Designing a minibinder for YtxJ

The starting design is a 77-residue, three-helix minibinder that sits against helices and a loop of the bacillithiol system redox-active protein YtxJ from Saprospirales.

Target sequence: MAIQWKPLENLDQIEQIKLRSREIPVLIYKHSNRCHICSITQFRLEDDWAFGANELEAYYLDVIAHRPVSLEVANTFQVHHESPQVLLIMDGECVYDASHLDIQFQELKEEYLAARA

Starting design: QNPLERIFRFGEGGLELFEILMRLFRRGSRRFREAIERVRRDPSAETRRELRRAARRLQTVIEVLAEFFRAYRRALQ

Binder helices 1 and 2 cover the target's His36, Ile37, Ser39, Ile40 and Phe43. Helices 2 and 3 meet the target's loop at Leu101 and Asp102, and helix 3 forms salt bridges with the target's Arg44, Glu107, Glu110 and Glu111.

All structures and binding effects here are model predictions, and experiments might show otherwise. Each round mutates the incumbent, the best binder so far.

1. What do Pro3Gly, Leu17Tyr and Arg57Ile do to the starting design? Pro3 rests on the target's Ser39, Ile40 and Phe43, Leu17 on its His36 and Ile40, and Arg57 pairs with its Asp102 and Glu107. The combination is predicted to be very harmful, and no reliable pose emerges. Glycine offers no side chain for packing and isoleucine no charge, so several anchors may fail together.

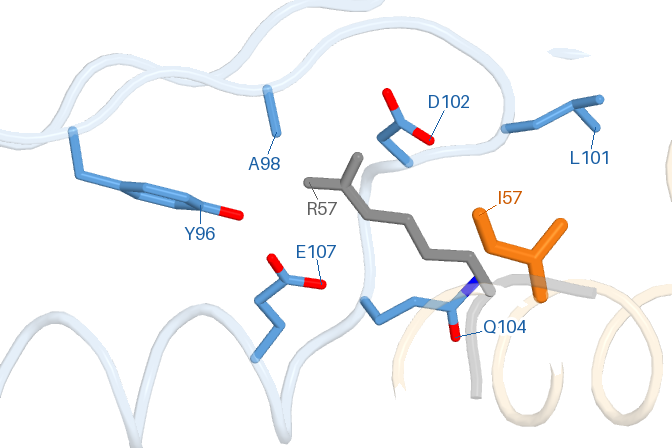
Arg57Ile near the target's Asp102 and Glu107, with the old side chain gray, the new one orange and target residues blue. Here and below, any dashes link polar atoms that lie close in one sampled model; a bond that most other predictions lack is treated as absent in the text.

2. How do Leu17Gln, Arg31Tyr and Val61Phe fare? Leu17 lies against the target's His36 and Ile40, Arg31 forms a salt bridge with its Asp102, and Val61 contacts its Leu101. The modelled interface deteriorates sharply. Gln17 hydrogen-bonds to the target's His36 but leaves Ile40, Tyr31 finds no lasting partner, and Phe61 only grazes Leu101. The new hydrogen bond apparently cannot repay the lost packing and charge pairing.

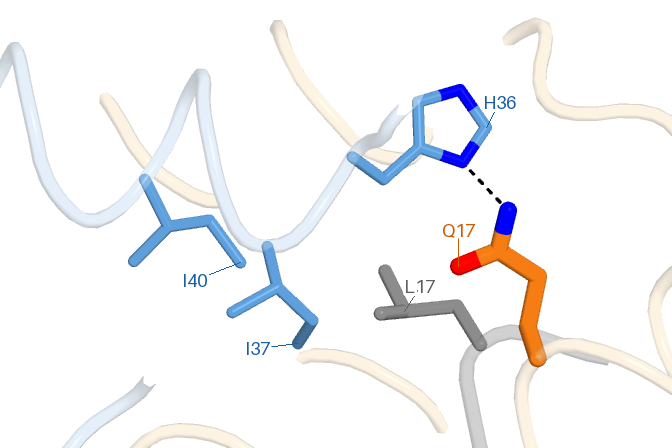
Leu17Gln beside the target's His36, Ile37 and Ile40.

3. What follows from Leu15Arg, Ile20Thr and Ser29Ala, all in helix 2? Only Ile20 has a steady partner, the target's Ile37. This design is predicted to bind better and becomes the incumbent. Thr20, branched like isoleucine, still contacts the target's Ile37, while Arg15 and Ala29 stay clear of the interface. The contacts do not explain the gain.

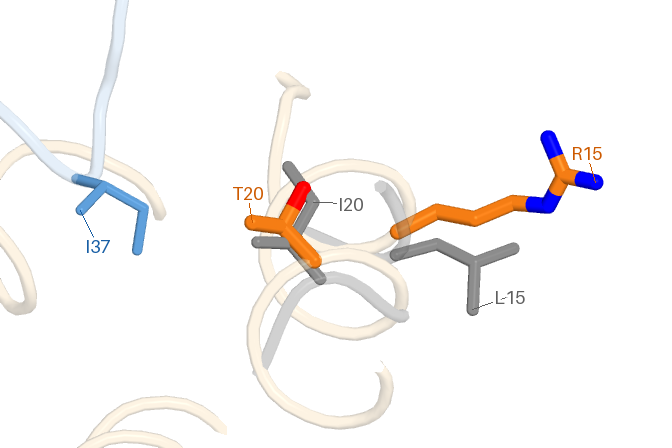
Ile20Thr and Leu15Arg, with the target's Ile37.

4. What happens with Pro3Ala, Arg56Leu and Arg57Lys? Pro3 covers the target's Ser39, Ile40 and Phe43, Arg56 meets its Gln106 and Glu110, and Arg57 bridges its Asp102 and Glu107. Predicted binding is much worse. Ala3 loses its hold, Leu56 merely brushes the target's Gln104, and Lys57 keeps only the salt bridge to Glu107. Lysine may not span two acids as arginine's broad tip does, though the other losses could matter as much.

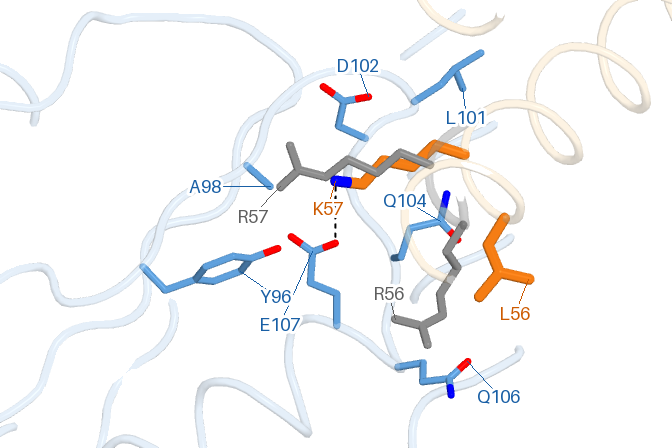
Arg57Lys and Arg56Leu near the target's Asp102, Gln104, Gln106 and Glu107.

5. Where do Ile7Val, Leu21Val, Leu24Gln and Arg27Glu lead? Ile7 contacts the target's His36, and Leu24 nestles among its Ile37, His100 and Leu101. Leu21 skims the target's Ile37 and Leu101, and Arg27 its His100. The set is predicted to be very harmful, leaving the binder without a dependable placement. Polar glutamine in a largely hydrophobic patch is one plausible cause.

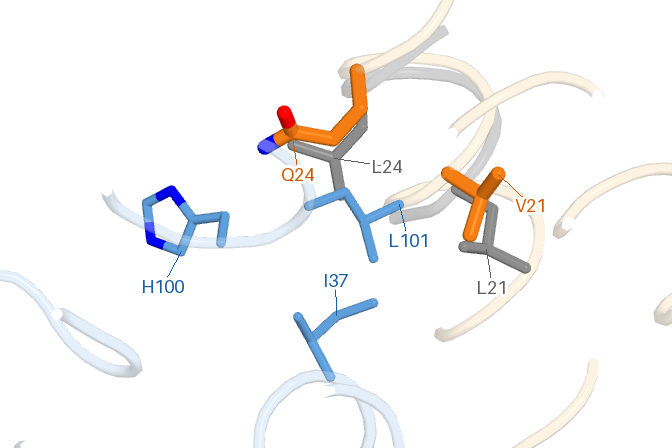
Leu24Gln and Leu21Val beside the target's Ile37, His100 and Leu101.

6. What is the effect of Arg27Asn, Arg53Lys and Val64Asp? Arg27 lightly touches the target's His100, Arg53 lies along its Glu107 and pairs with Glu111, and Val64 fits among its Ile40, Arg44 and Leu101. The modelled interface deteriorates severely, with no convincing pose. Even with the target's Arg44 nearby, burying aspartate between hydrophobic side chains is probably costly, because its charge must give up water.

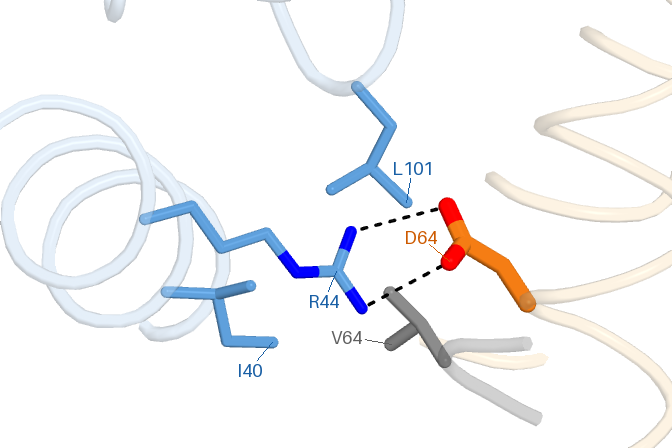
Val64Asp among the target's Ile40, Arg44 and Leu101.

7. How does the binder respond to Leu4Pro, Leu21Asn and Leu24Val? Leu4 sits on the target's Ile40, Leu21 at the fringe of its Ile37 and Leu101, and Leu24 against those two and His100. The variant is predicted to bind far worse and cannot be placed with confidence. Proline may disturb helix 1, while asparagine and the shorter valine could weaken helix 2's hydrophobic face.

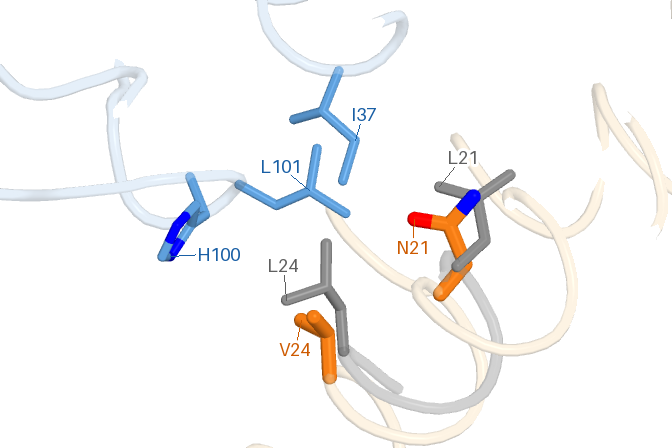
Leu24Val and Leu21Asn near the target's Ile37, His100 and Leu101.

8. What comes of Thr20Asp, Leu21His and Arg57Phe? Thr20 contacts the target's Ile37, Leu21 grazes its Ile37 and Leu101, and Arg57 pairs with its Asp102 and Glu107. The predicted harm is large, and the pose is uncertain. A likely reason is mismatched chemistry: charge arrives beside a hydrophobic target residue and disappears beside acidic ones.

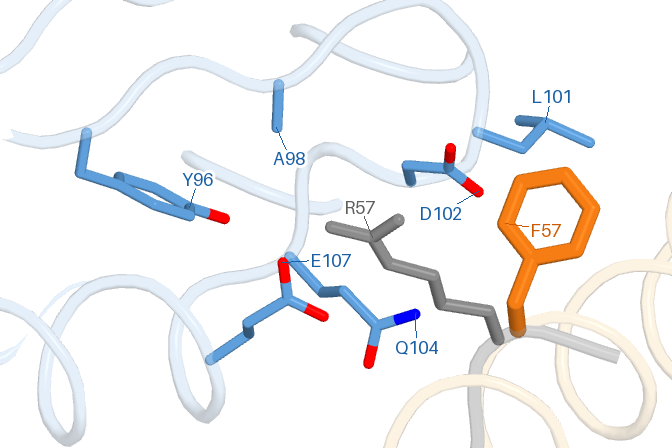
Arg57Phe, laid onto the earlier design's pose, near the target's Asp102 and Glu107.

9. What do Ala54Ser, Thr60Asn and Val64Ala change in helix 3? Ala54 has no regular partner, Thr60 rests on and hydrogen-bonds to the target's Gln104, and Val64 contacts its Ile40, Arg44 and Leu101. The modelled interface deteriorates greatly. Ser54 makes no steady contact and Asn60 keeps the hydrogen bond, but Ala64 scarcely reaches the target's Arg44 and Leu101. The binder's Glu63 also loses its salt bridge. Alanine seems too small to fill valine's place.

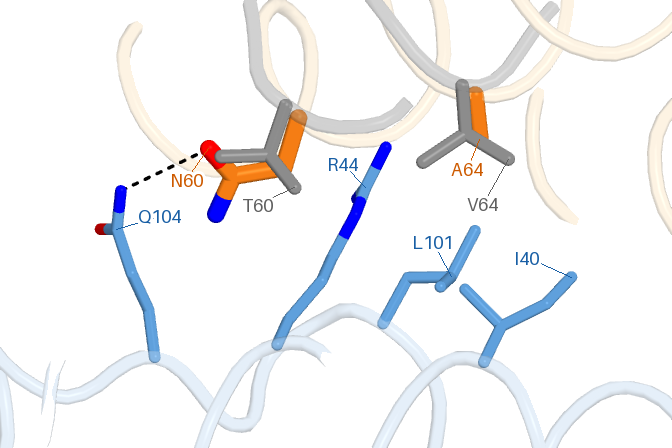
Thr60Asn and Val64Ala with the target's Ile40, Arg44, Leu101 and Gln104.

10. How do Arg53Tyr, Arg56Lys and Arg57Leu turn out? These arginines form salt bridges with the target's Glu111, Glu110, and Asp102 and Glu107, respectively. Together the mutations are predicted to be very harmful, and no trustworthy pose is found. Only lysine retains a positive charge, which probably leaves this acidic surface poorly matched.

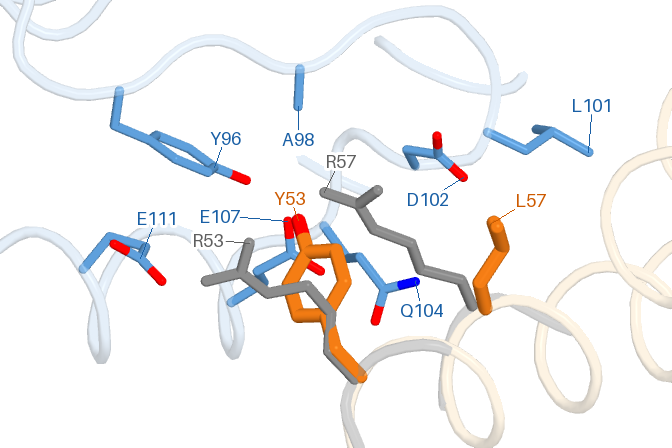
Arg57Leu and Arg53Tyr, laid onto the earlier design's pose, near the target's Asp102, Glu107 and Glu111.

11. What results from Leu4Tyr, Leu17Thr, Arg27His and Arg57Tyr? Leu4 touches the target's Ile40, Leu17 spans its His36, Ile37 and Ile40, Arg27 skims its His100, and Arg57 bridges its Asp102 and Glu107. The design is predicted to bind much worse. Tyr4 additionally reaches the target's Phe43, but Thr17 holds only His36 and His27 has no stable partner. Tyr57 lies on the target's Leu101 and Asp102 without salt bridges. Added aromatic contact apparently does not offset these losses.

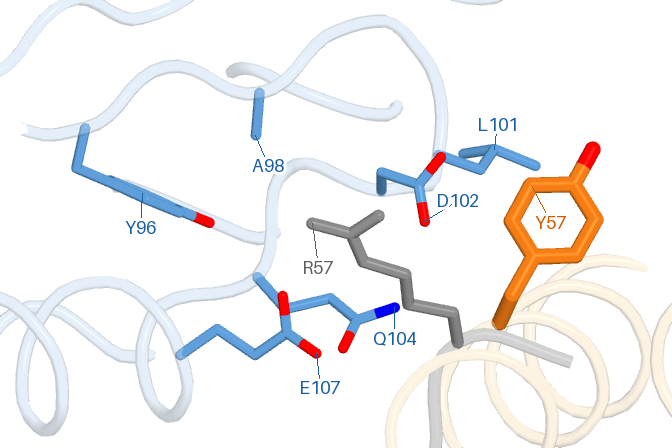
Arg57Tyr near the target's Leu101, Asp102 and Glu107.

12. What about Leu4Val, Ile7Val, Arg26Glu and Thr60Ala? Leu4 contacts the target's Ile40, Ile7 its His36, and Thr60 hydrogen-bonds to its Gln104, while Arg26 has no steady partner. The modelled interface improves, and all four mutations are carried forward. Both valines keep their contacts, Glu26 remains unpaired, and Ala60 just brushes the target's Arg44, Leu101 and Gln104. The binder's Arg53 gains a salt bridge to the target's Glu107. Smaller side chains may let the helices settle differently, and the threonine's hydrogen bond appears dispensable.

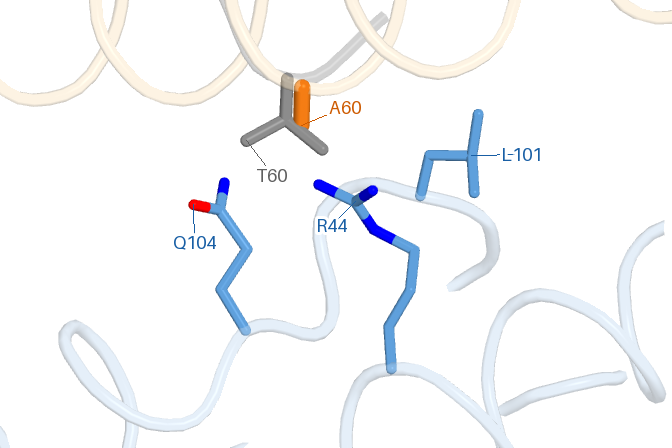
Thr60Ala beside the target's Arg44, Leu101 and Gln104.

13. How does the incumbent take Pro3His, Leu24Phe, Arg31Ile and Arg53His? Pro3 meets the target's Ser39, Ile40 and Phe43, and Leu24 its Ile37, His100 and Leu101. Arg31 pairs with the target's Asp102, and Arg53 with its Glu107 and Glu111. Predicted binding falls steeply. Phe24 keeps leucine's partners, but His3 retains only the target's Phe43, Ile31 disengages, and His53 trades salt bridges for a hydrogen bond to Glu111. Those losses are likelier causes than the phenylalanine.

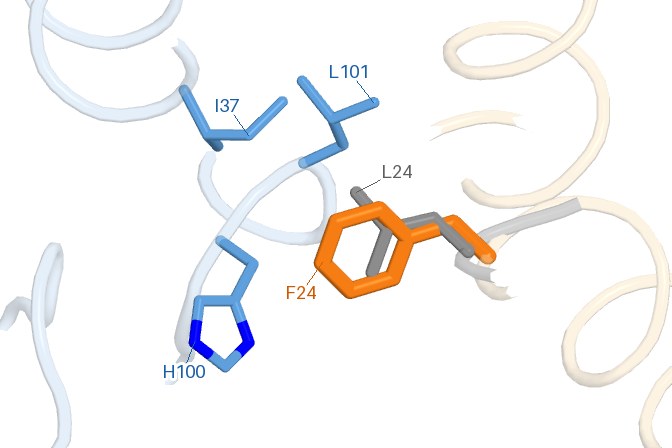
Leu24Phe among the target's Ile37, His100 and Leu101.

14. What do Asn2Thr, Phe10Glu and Gly14Val bring? None of the old residues, in the opening loop, helix 1 and helix 2 respectively, touches the target steadily. The set is predicted to be helpful and gives a new incumbent. Thr2 now rests on the target's Phe43, while Glu10 and Val14 have no lasting target contact. Threonine's methyl group may extend the hydrophobic patch, though the other two could contribute through the fold.

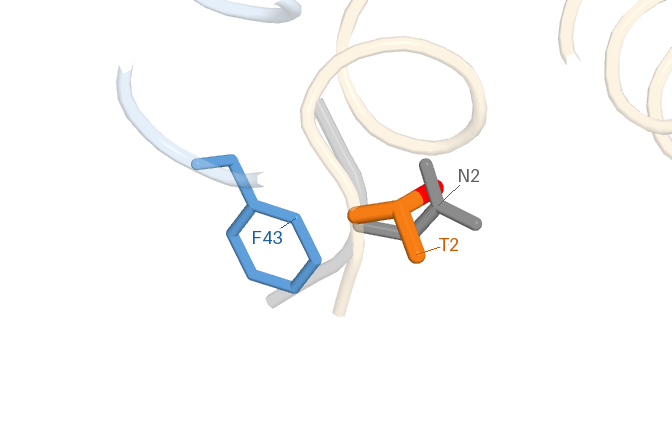
Asn2Thr beside the target's Phe43.

15. What happens after Pro3Glu, Gly13Asp, Leu21Met and Glu67Met? Pro3 covers the target's Ser39, Ile40 and Phe43, Gly13 grazes its His36, Leu21 skims its Ile37 and Leu101, and Glu67 pairs with its Arg44. The modelled interface deteriorates markedly. Asp13 hydrogen-bonds to the target's His36, but Glu3 holds only Ser39, Met21 only brushes Ile37, and Met67 loses the salt bridge. The binder's Thr2, Val4 and Leu17 shed hydrophobic contacts too, suggesting that this whole patch loosens.

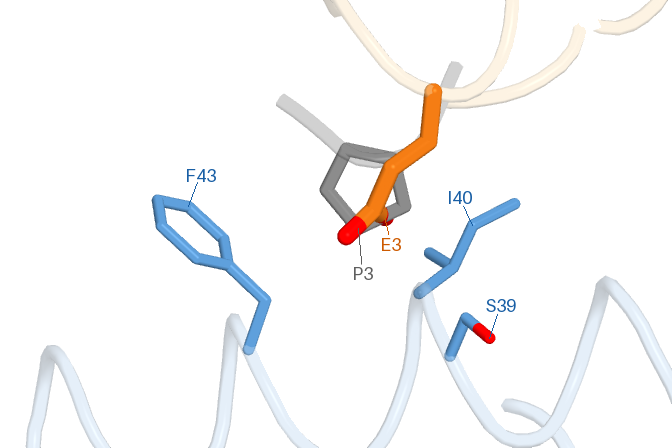
Pro3Glu near the target's Ser39, Ile40 and Phe43.

16. How do Gly13Ala, Leu24Lys and Glu63Gln play out? Gly13 lightly touches the target's His36, Leu24 contacts its Ile37, His100 and Leu101, and Glu63 pairs with its Arg44. The variant is predicted to bind far worse. Ala13 settles on the target's His36, and Lys24 hydrogen-bonds to His100 but leaves Ile37, while Gln63 hardly meets Arg44. Putting charge into the hydrophobic patch and removing it from a salt bridge probably both cost something.

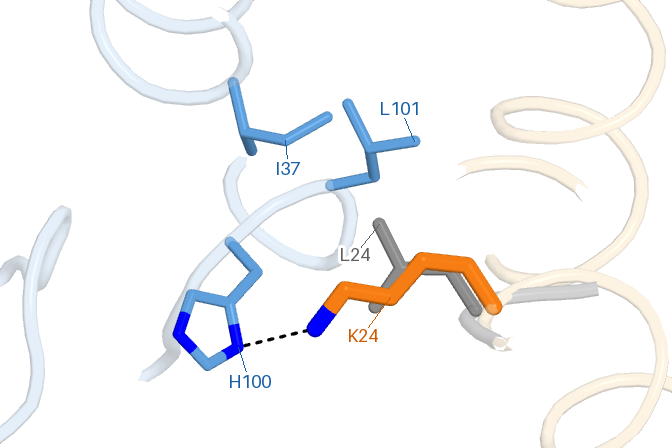
Leu24Lys with the target's Ile37, His100 and Leu101.

17. What is the result of Val4Met, Arg27Pro, Ala60Val and Glu67Trp? Val4 rests on the target's Ile40, Arg27 hydrogen-bonds to its His100, Ala60 contacts its Gln104, and Glu67 pairs with its Arg44. The combination is predicted to be harmful. Val60 keeps its contact and Trp67 reaches the target's Ile40 and Phe43, but the salt bridge goes, Met4 only skims Ile40, and Pro27 has no partner. Proline may distort helix 2, since the binder's Leu24 and Arg31 also lose contacts.

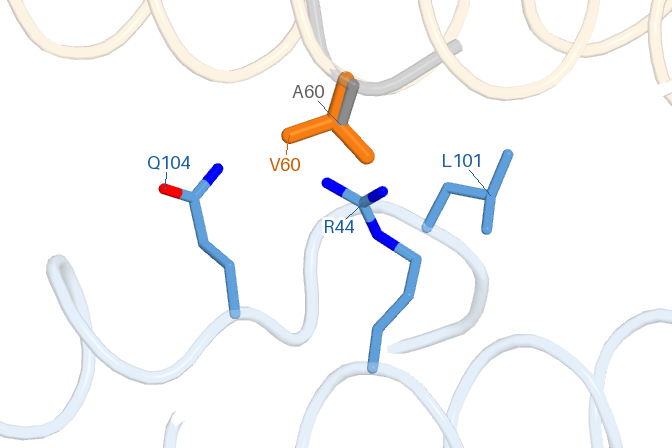
Ala60Val near the target's Arg44, Leu101 and Gln104.

The overall best is the round 14 design, which accumulates the mutations of rounds 3, 12 and 14. It has a confident modelled interface and is predicted to bind far better than the start.

Final design: QTPVERVFREGEGVRELFETLMRLFERGARRFREAIERVRRDPSAETRRELRRAARRLQAVIEVLAEFFRAYRRALQ

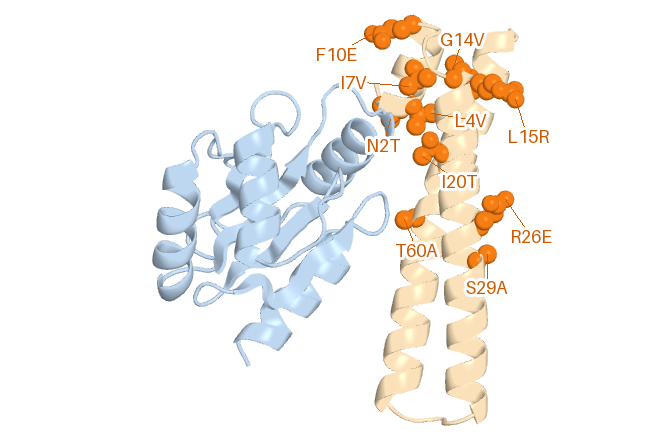
The final complex, with the target pale blue, the binder pale orange and side chains that differ from the start as orange spheres.

Because mutations always came in groups, the lessons for single positions are inferences. The predictions favor compact, largely nonpolar side chains over the target's His36, Ile37, Ile40, Phe43 and Leu101. In the binder, that means proline at 3, leucine at 17 and 24, and valine at 61 and 64, with valine suiting 4 and 7 and threonine suiting 2 and 20. Leu21 also seems worth keeping despite its light contact, and alanine suffices at 60.

Around this patch, the predictions favor complementary charge: binder arginines at 31, 53, 56 and 57 for the target's Asp102, Glu107, Glu110 and Glu111, and binder glutamates at 63 and 67 for its Arg44. The binder's Arg27 adds a hydrogen bond to the target's His100. They disfavor charge within the hydrophobic patch, shrinking Val64, new prolines in helices, and giving up salt bridges for bulk, with even lysine a doubtful substitute for the interface arginines.